Researcher: The target is a Rieske domain-containing protein from Pseudomonadota, and the binder is a nanobody. What does the site look like?

Target sequence: MKDGKLVPLCGVSDVAPGCAVRAENAGCSYAVFNIEGRIYVTQDECTHGPGSLSEGYVLDDEVECPFHQGRFHVPTGRATCAPATEPLKMWSAQVVDGNVCIDPAEHE

Starting nanobody: QLQLVESGGGLVQAGGSLRLSCTASGRAYLMGWFRQGPGKEREFVAHIIVLDDKTNYADSVKGRFTISRDNAKNTLYLQMNSLKSEDTAVYYCAANQGAGSHVSGWKYWGKGTRVTVSS

Co-folded model of the target and the binder:
Amino acid sequence: MKDGKLVPLCGVSDVAPGCAVRAENAGCSYAVFNIEGRIYVTQDECTHGPGSLSEGYVLDDEVECPFHQGRFHVPTGRATCAPATEPLKMWSAQVVDGNVCIDPAEHE
Amino acid sequence: QLQLVESGGGLVQAGGSLRLSCTASGRAYLMGWFRQGPGKEREFVAHIIVLDDKTNYADSVKGRFTISRDNAKNTLYLQMNSLKSEDTAVYYCAANQGAGSHVSGWKYWGKGTRVTVSS
């Protein structure tokens, strides 16, 4: 039986609007974005290649992968520009005691 | 390869002001200032997002320091007012070509400029 458990990824103050941080948990990499004050958590690896999305360019609510310039809509994970076609995995972010937390099992 | 060259450091009396400059050889997404005092870890001071000039400051400098850019000169500034002895540090200009803001992710660093605030 699996129980969901929140894990902290970063401090909320570590990611200002327009910025992102990479977080690691149990061998998985996550990108934590702040889009105009709203926190979103995606997989960090681009679905098209080895790019790190937390290191990409953010324009409005999209991120461009730094490796092959595919783009994604951060709030939904939807791929918005080739070569990206597959959507990003997304986790629901919760702020607990100043930390951005997720339940990793949300996307098994 | 992005090169950053700081200038403007020096000796200043407490309560005084100083303006640091950093000239960049190319474009970045984030530019910012960090500082390292004697025997301390490097700490964040301020950053600015190049596309929209939105700023973020460490609590310890809010209201006293102002980060700004001159886009035509590709130059980052830090205006430091109401200086205190605890502001004594080597100040580093830094840049990243993506949105990553964690200190370990900033890829380009200047050599630093020393600021000494005398009591």

Modeller: It centres on two target strands, G18 to R22 and Y57 to L59, with the loop residues leading into them and helical D14. Numbering is sequential along each chain, without an antibody scheme. All structures and outcomes here are computed predictions, plausible but not confirmed by measurement.

Researcher: What happens with Y29F in the nanobody's CDR1 and G100S in CDR3?

Modeller: Predicted affinity is lower than for the start. Binder Y29 lies against target Y57 and V58 and hydrogen-bonds to the backbone of G18 and V58, while binder G100 shares a backbone hydrogen bond with target S54. The variant has no reliable pose. Phenylalanine's missing hydroxyl may be responsible, but the two mutations aren't separated.

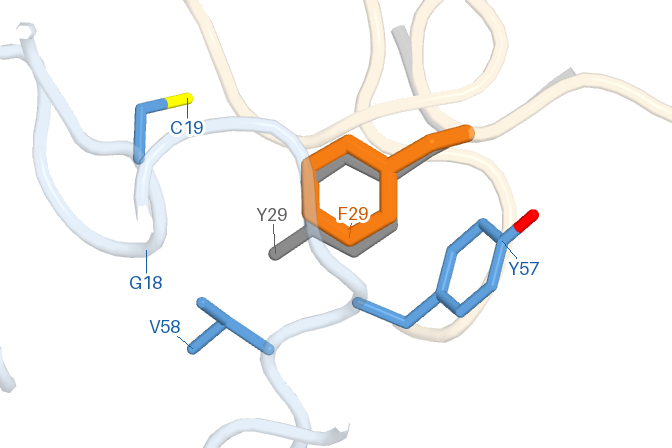
Y29F near target G18, C19, Y57 and V58, with the old side chain gray, the new one orange and target residues blue. Here and below, any dashes link polar atoms that lie close in one sampled model; the description keeps to bonds found in a majority of the models.

Researcher: And Y29L with G105Y in CDR3?

Modeller: That pair comes out behind the start in the prediction, with no dependable placement. Leucine has neither tyrosine's ring nor its hydroxyl, and binder position 105 gains bulk where glycine only grazed target E55. Either could matter.

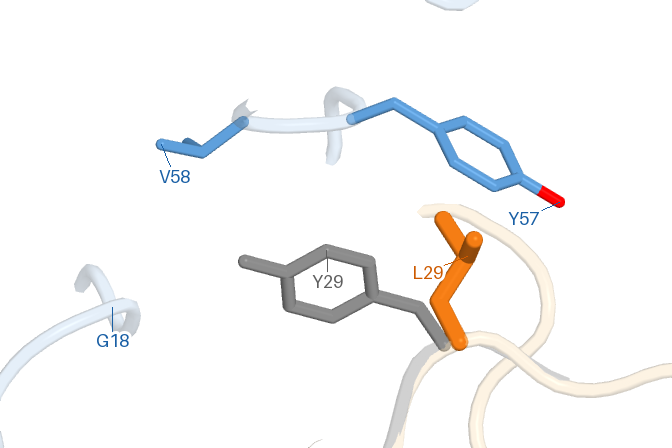
Y29L laid onto the earlier pose, beside target G18, Y57 and V58.

Researcher: What about N56Y, at the end of CDR2?

Modeller: It is predicted to be deleterious. The asparagine rests against target A16, and a large ring may not fit there, though the new contacts are uncertain.

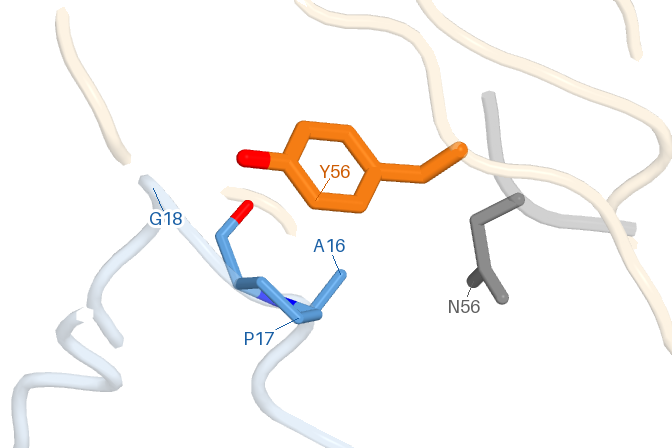
N56Y with target A16, P17 and G18.

Researcher: How does G100R fare?

Modeller: It is predicted to destabilize the complex, and no clear pose emerges. Glycine's backbone bond to target S54 brings the chains close, perhaps too close for a long, charged side chain.

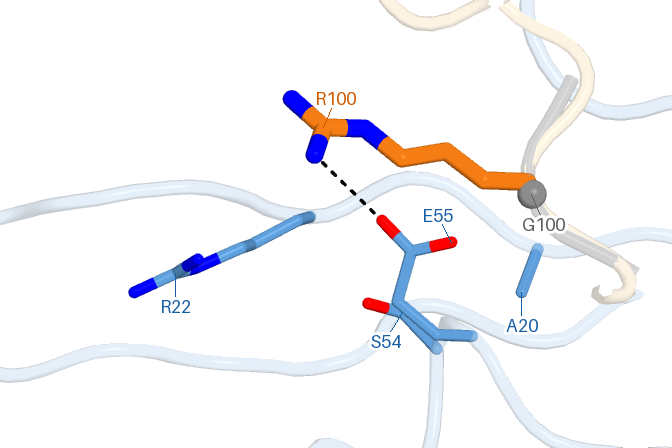
G100R with target A20, R22, S54 and E55.

Researcher: And L51I in CDR2?

Modeller: That is predicted to be neutral, so the start remains the current lead. Leucine brushes target V58 and L59, and isoleucine brushes Y57 and L59. Swapping similar hydrophobic groups at so light a contact seems to matter little.

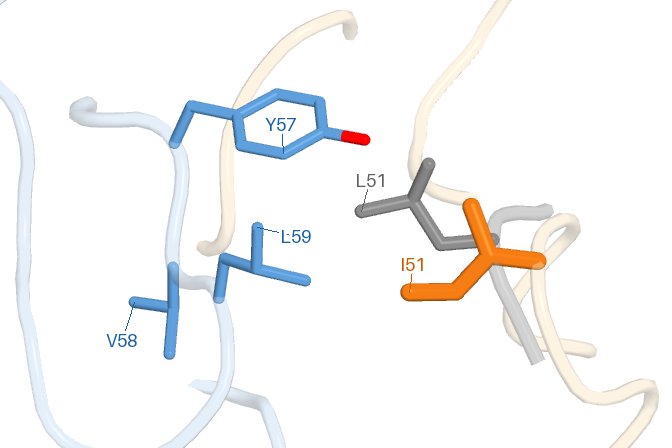
L51I with target Y57, V58 and L59.

Researcher: What does G100P do?

Modeller: Predicted affinity drops, and the pose is unresolved. Proline has no amide hydrogen and restricts the backbone, either of which could disturb the pairing with target S54.

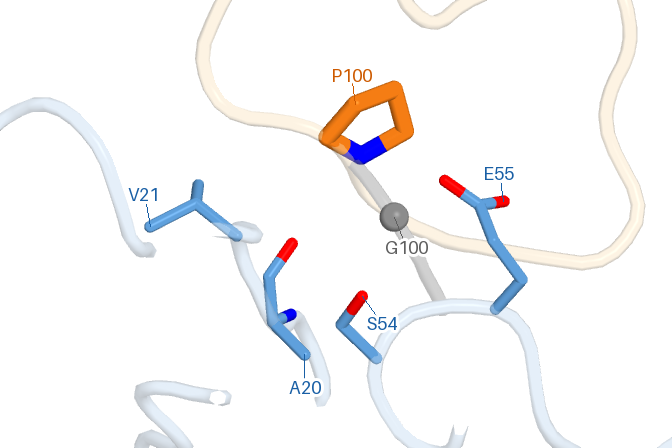
G100P laid onto the earlier pose, near target A20, V21, S54 and E55.

Researcher: How about G100S with H102G, both in CDR3?

Modeller: This variant comes out ahead in the prediction and becomes the current lead. Binder S100 keeps the backbone bond to target S54 and adds packing against E55, although binder N96 loses its hydrogen bond to E55. Position 102 only skims target A20 and V21, before and after. Serine may be small enough to fit, and glycine may relax the loop, but neither can be credited alone.

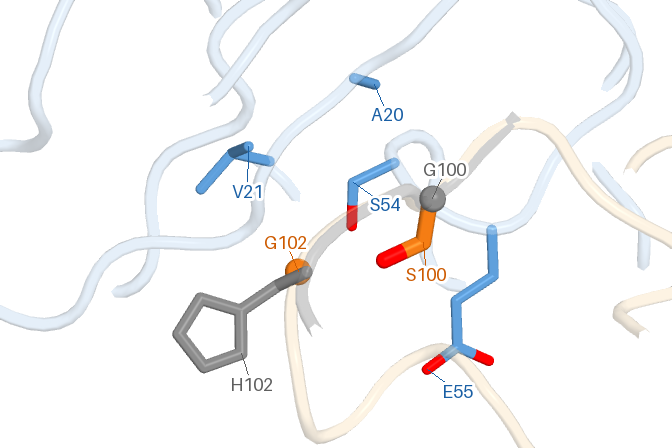
G100S and H102G with target A20, V21, S54 and E55.

Researcher: What if G105Q is added to that?

Modeller: Predicted affinity is much higher, making this the current lead. Glycine had no consistent target contact, whereas glutamine lies against target R22 and hydrogen-bonds to its backbone. Its length and polar tip probably give CDR3 an extra anchor on that strand.

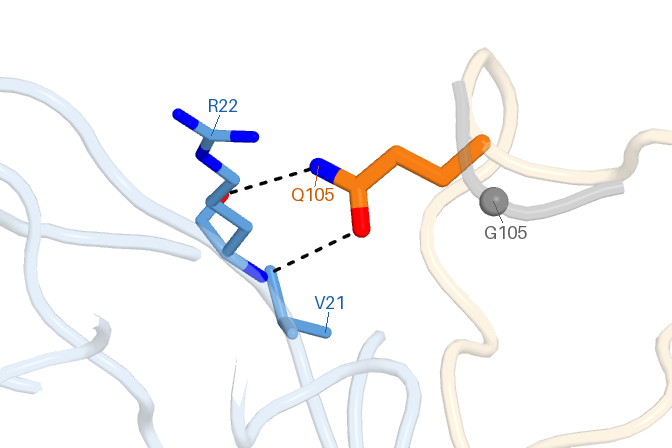
G105Q with target V21 and R22.

Researcher: And S100A with K107N, near the end of CDR3?

Modeller: Together they are predicted to be strongly deleterious, with no trustworthy pose. In the current lead, binder S100 bonds to the target S54 backbone and binder K107 forms a salt bridge with target E55. Alanine could keep a backbone bond, but neutral asparagine cannot keep the salt bridge. That makes K107N a suspect, without clearing S100A.

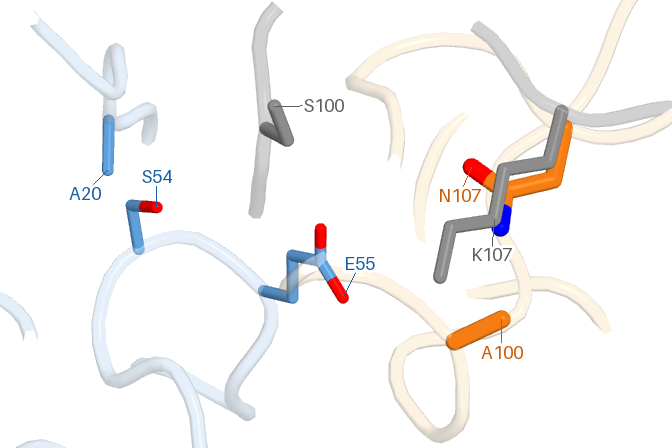
S100A and K107N laid onto the earlier pose, near target A20, S54 and E55.

Researcher: What about L51K?

Modeller: It is predicted to be beneficial and joins the current lead. Leucine made only glancing contact with target Y57 and L59, while lysine packs against both. Its longer, flexible chain may reach them while leaving the charge in solvent, a reach that isoleucine lacks.

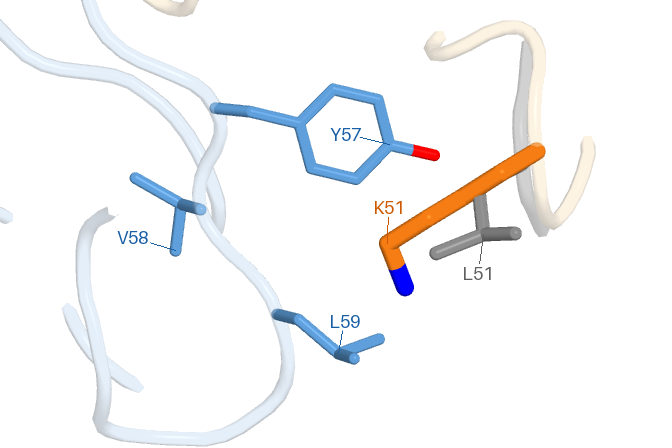
L51K with target Y57, V58 and L59.

Researcher: How does A99S in CDR3 compare?

Modeller: It falls far behind in the prediction. Like alanine, serine sits against target C19 and V58 and forms backbone hydrogen bonds with A20 and G56. It even adds bonds to the S54 and G56 backbone, but binder Y29 and K51 both lose their packing on target Y57. Accommodating the hydroxyl may shift the interface, costing more than the new bonds return.

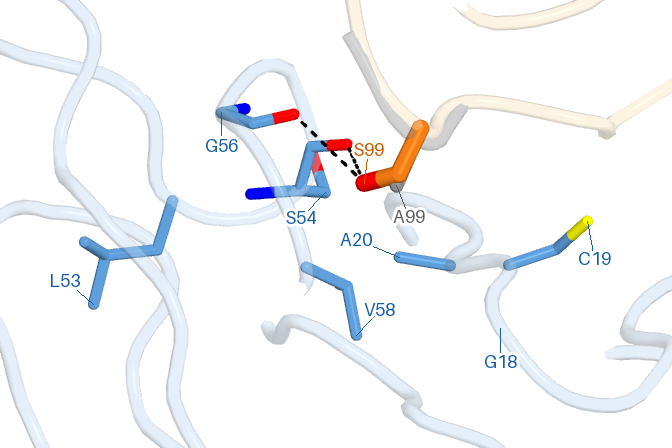
A99S with target G18, C19, A20, L53, S54, G56 and V58.

Researcher: And G98I with A99L?

Modeller: They are predicted to destabilize the complex greatly, leaving its geometry uncertain. Binder G98 just grazes target E55 and G56, while A99 is tucked between target C19 and V58. Two branched side chains probably crowd this stretch, though their separate effects are unknown.

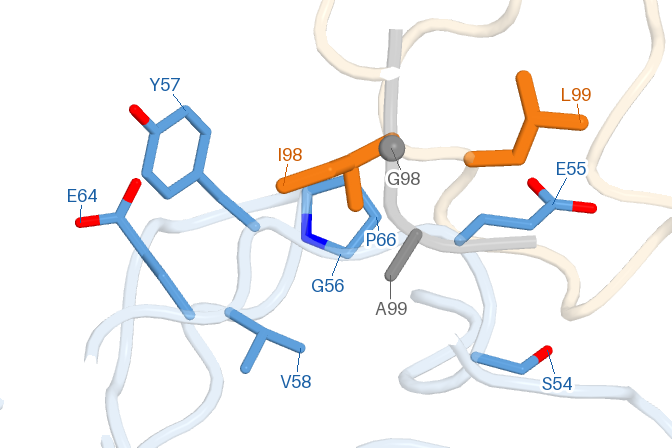
G98I and A99L laid onto the earlier pose, near target S54 to V58, E64 and P66.

Researcher: What does Y29I do alone?

Modeller: Predicted affinity is far lower, with no convincing pose. Isoleucine cannot reproduce tyrosine's hydrogen bonds to the target G18 and V58 backbone, and it probably fits less well against Y57 than a flat ring does.

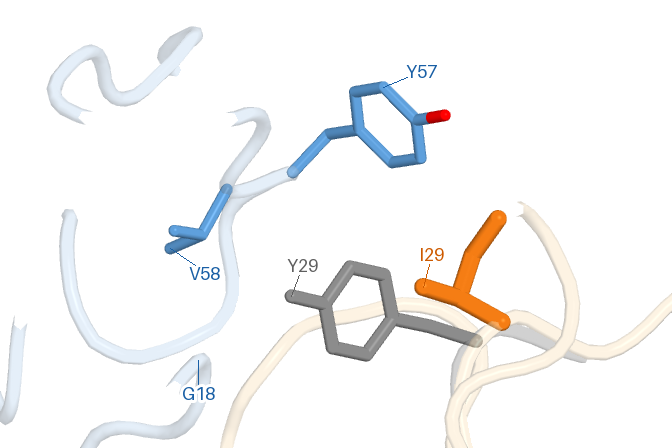
Y29I with target G18, Y57 and V58.

Researcher: And K107D?

Modeller: The prediction puts it far behind the current lead. Its contacts can't be assigned, but it replaces the positive partner of target E55 with a negative charge, plausibly turning attraction into repulsion.

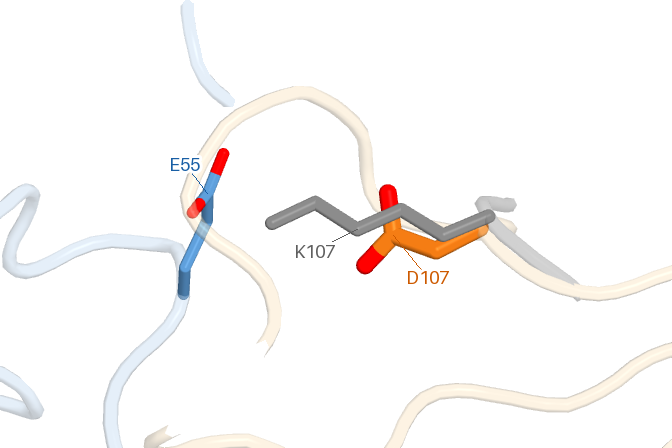
K107D laid onto the earlier pose, beside target E55.

Researcher: How about Y29A with Q105D?

Modeller: This pair is predicted to be highly deleterious, and the binder has no settled placement. Alanine removes the ring and hydroxyl that engage target G18, Y57 and V58. Aspartate is shorter than glutamine and lacks its amide, so it may miss the target R22 backbone. The loss can't be divided between them.

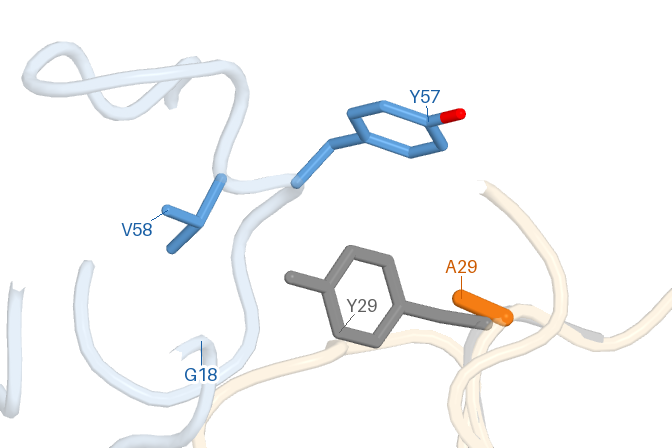
Y29A laid onto the earlier pose, beside target G18, Y57 and V58.

Researcher: What happens with S101Y in CDR3?

Modeller: Predicted affinity falls sharply. The serine nestles against target C19, hydrogen-bonds to the backbone of D14 and A20, and pairs its own backbone with A20. Tyrosine yields no reliable pose, and its hydroxyl probably sits too far out on too bulky a group to substitute.

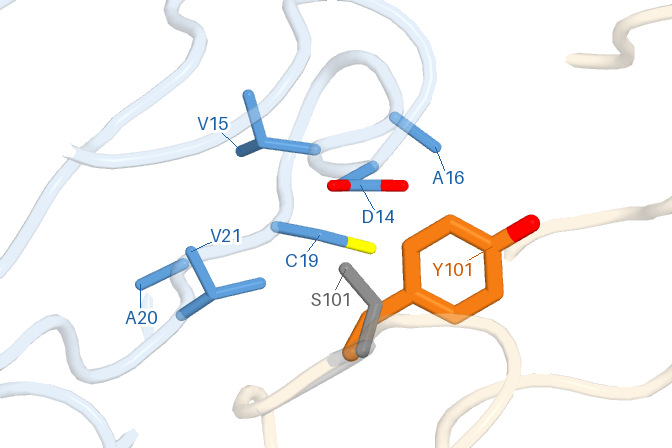
S101Y with target D14, V15, A16, C19, A20 and V21.

Researcher: And S101D?

Modeller: It is predicted to destabilize the complex severely, again without a clear pose. Aspartate is much smaller than tyrosine, so bulk may not be the only issue. Its carboxylate cannot donate hydrogen bonds as serine does, and would likely sit poorly near target backbone carbonyls.

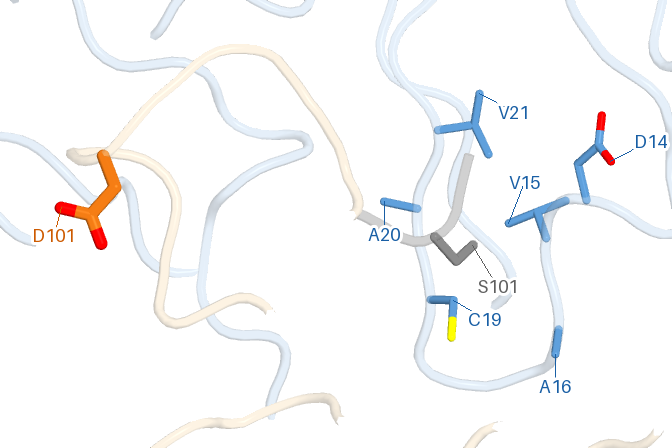
S101D laid onto the earlier pose, near target D14 to A16 and C19 to V21.

Researcher: How does Y29T fare?

Modeller: It comes out far behind in the prediction, with its contacts undetermined. Threonine has a hydroxyl, but is probably too short to reach the target G18 and V58 backbone or cover Y57 as tyrosine does.

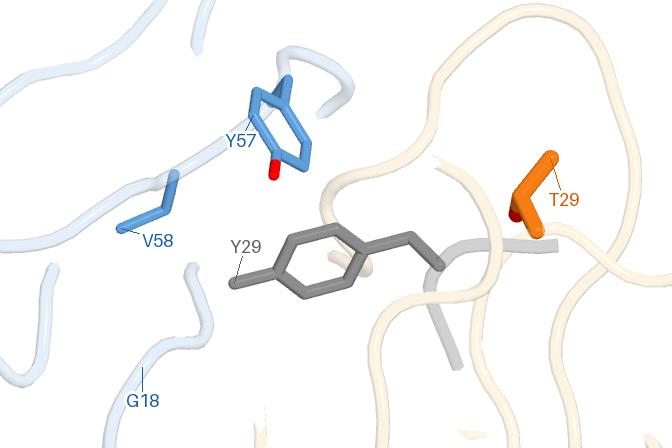
Y29T with target G18, Y57 and V58.

Researcher: And K107L?

Modeller: Predicted affinity is much lower, and no dependable pose emerges. Leucine offers hydrocarbon but no charge to pair with target E55. Alongside the aspartate and asparagine variants, this suggests that lysine's positive charge matters here.

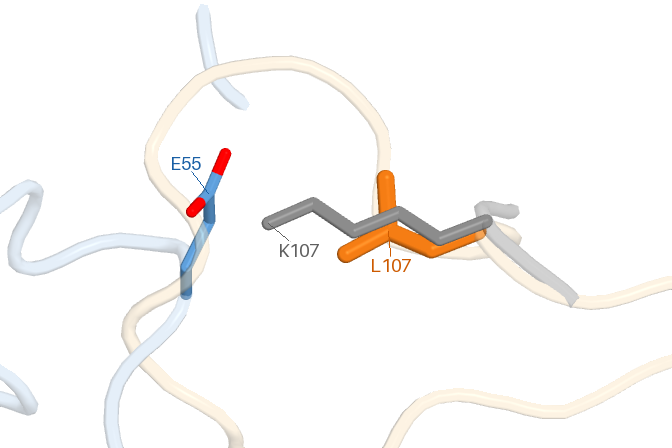
K107L laid onto the earlier pose, beside target E55.

Researcher: Which variant ranks highest overall?

Modeller: The one carrying L51K, G100S, H102G and G105Q. Its predicted affinity is far higher than the start's, and its interface is modelled with confidence.

Its sequence is: QLQLVESGGGLVQAGGSLRLSCTASGRAYLMGWFRQGPGKEREFVAHIIVKDDKTNYADSVKGRFTISRDNAKNTLYLQMNSLKSEDTAVYYCAANQGASSGVSQWKYWGKGTRVTVSS

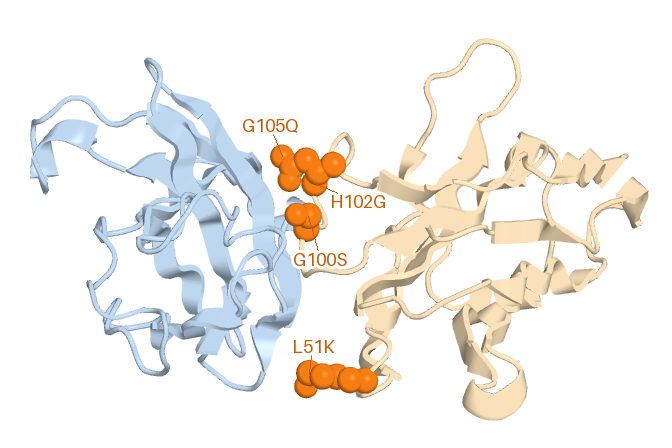
The whole final complex, with the target pale blue, the binder pale orange and side chains that differ from the start as orange spheres.

Researcher: So what does this target want from a binder?

Modeller: The predictions favor a compact CDR3 that hydrogen-bonds to the target's backbone. That means alanine at binder position 99, against target C19 and V58, serine at 101, bonding to target D14 and A20, and serine at 100, beside target S54, together with glycine at 102.

Around that core, they favor longer side chains: tyrosine at 29 to bridge target G18 and V58, glutamine at 105 to reach target R22, lysine at 51 to lie along target Y57 and L59, and lysine at 107 to pair with target E55. Binder L30, I49 and N56 add packing on target C19, G18 and A16, respectively.

They disfavor replacing binder Y29, removing or reversing the charge at 107, and putting bulky residues at 56 or within 99 to 101. Proline at 100, aspartate at 101 and even serine's small hydroxyl at 99 are also predicted to weaken binding.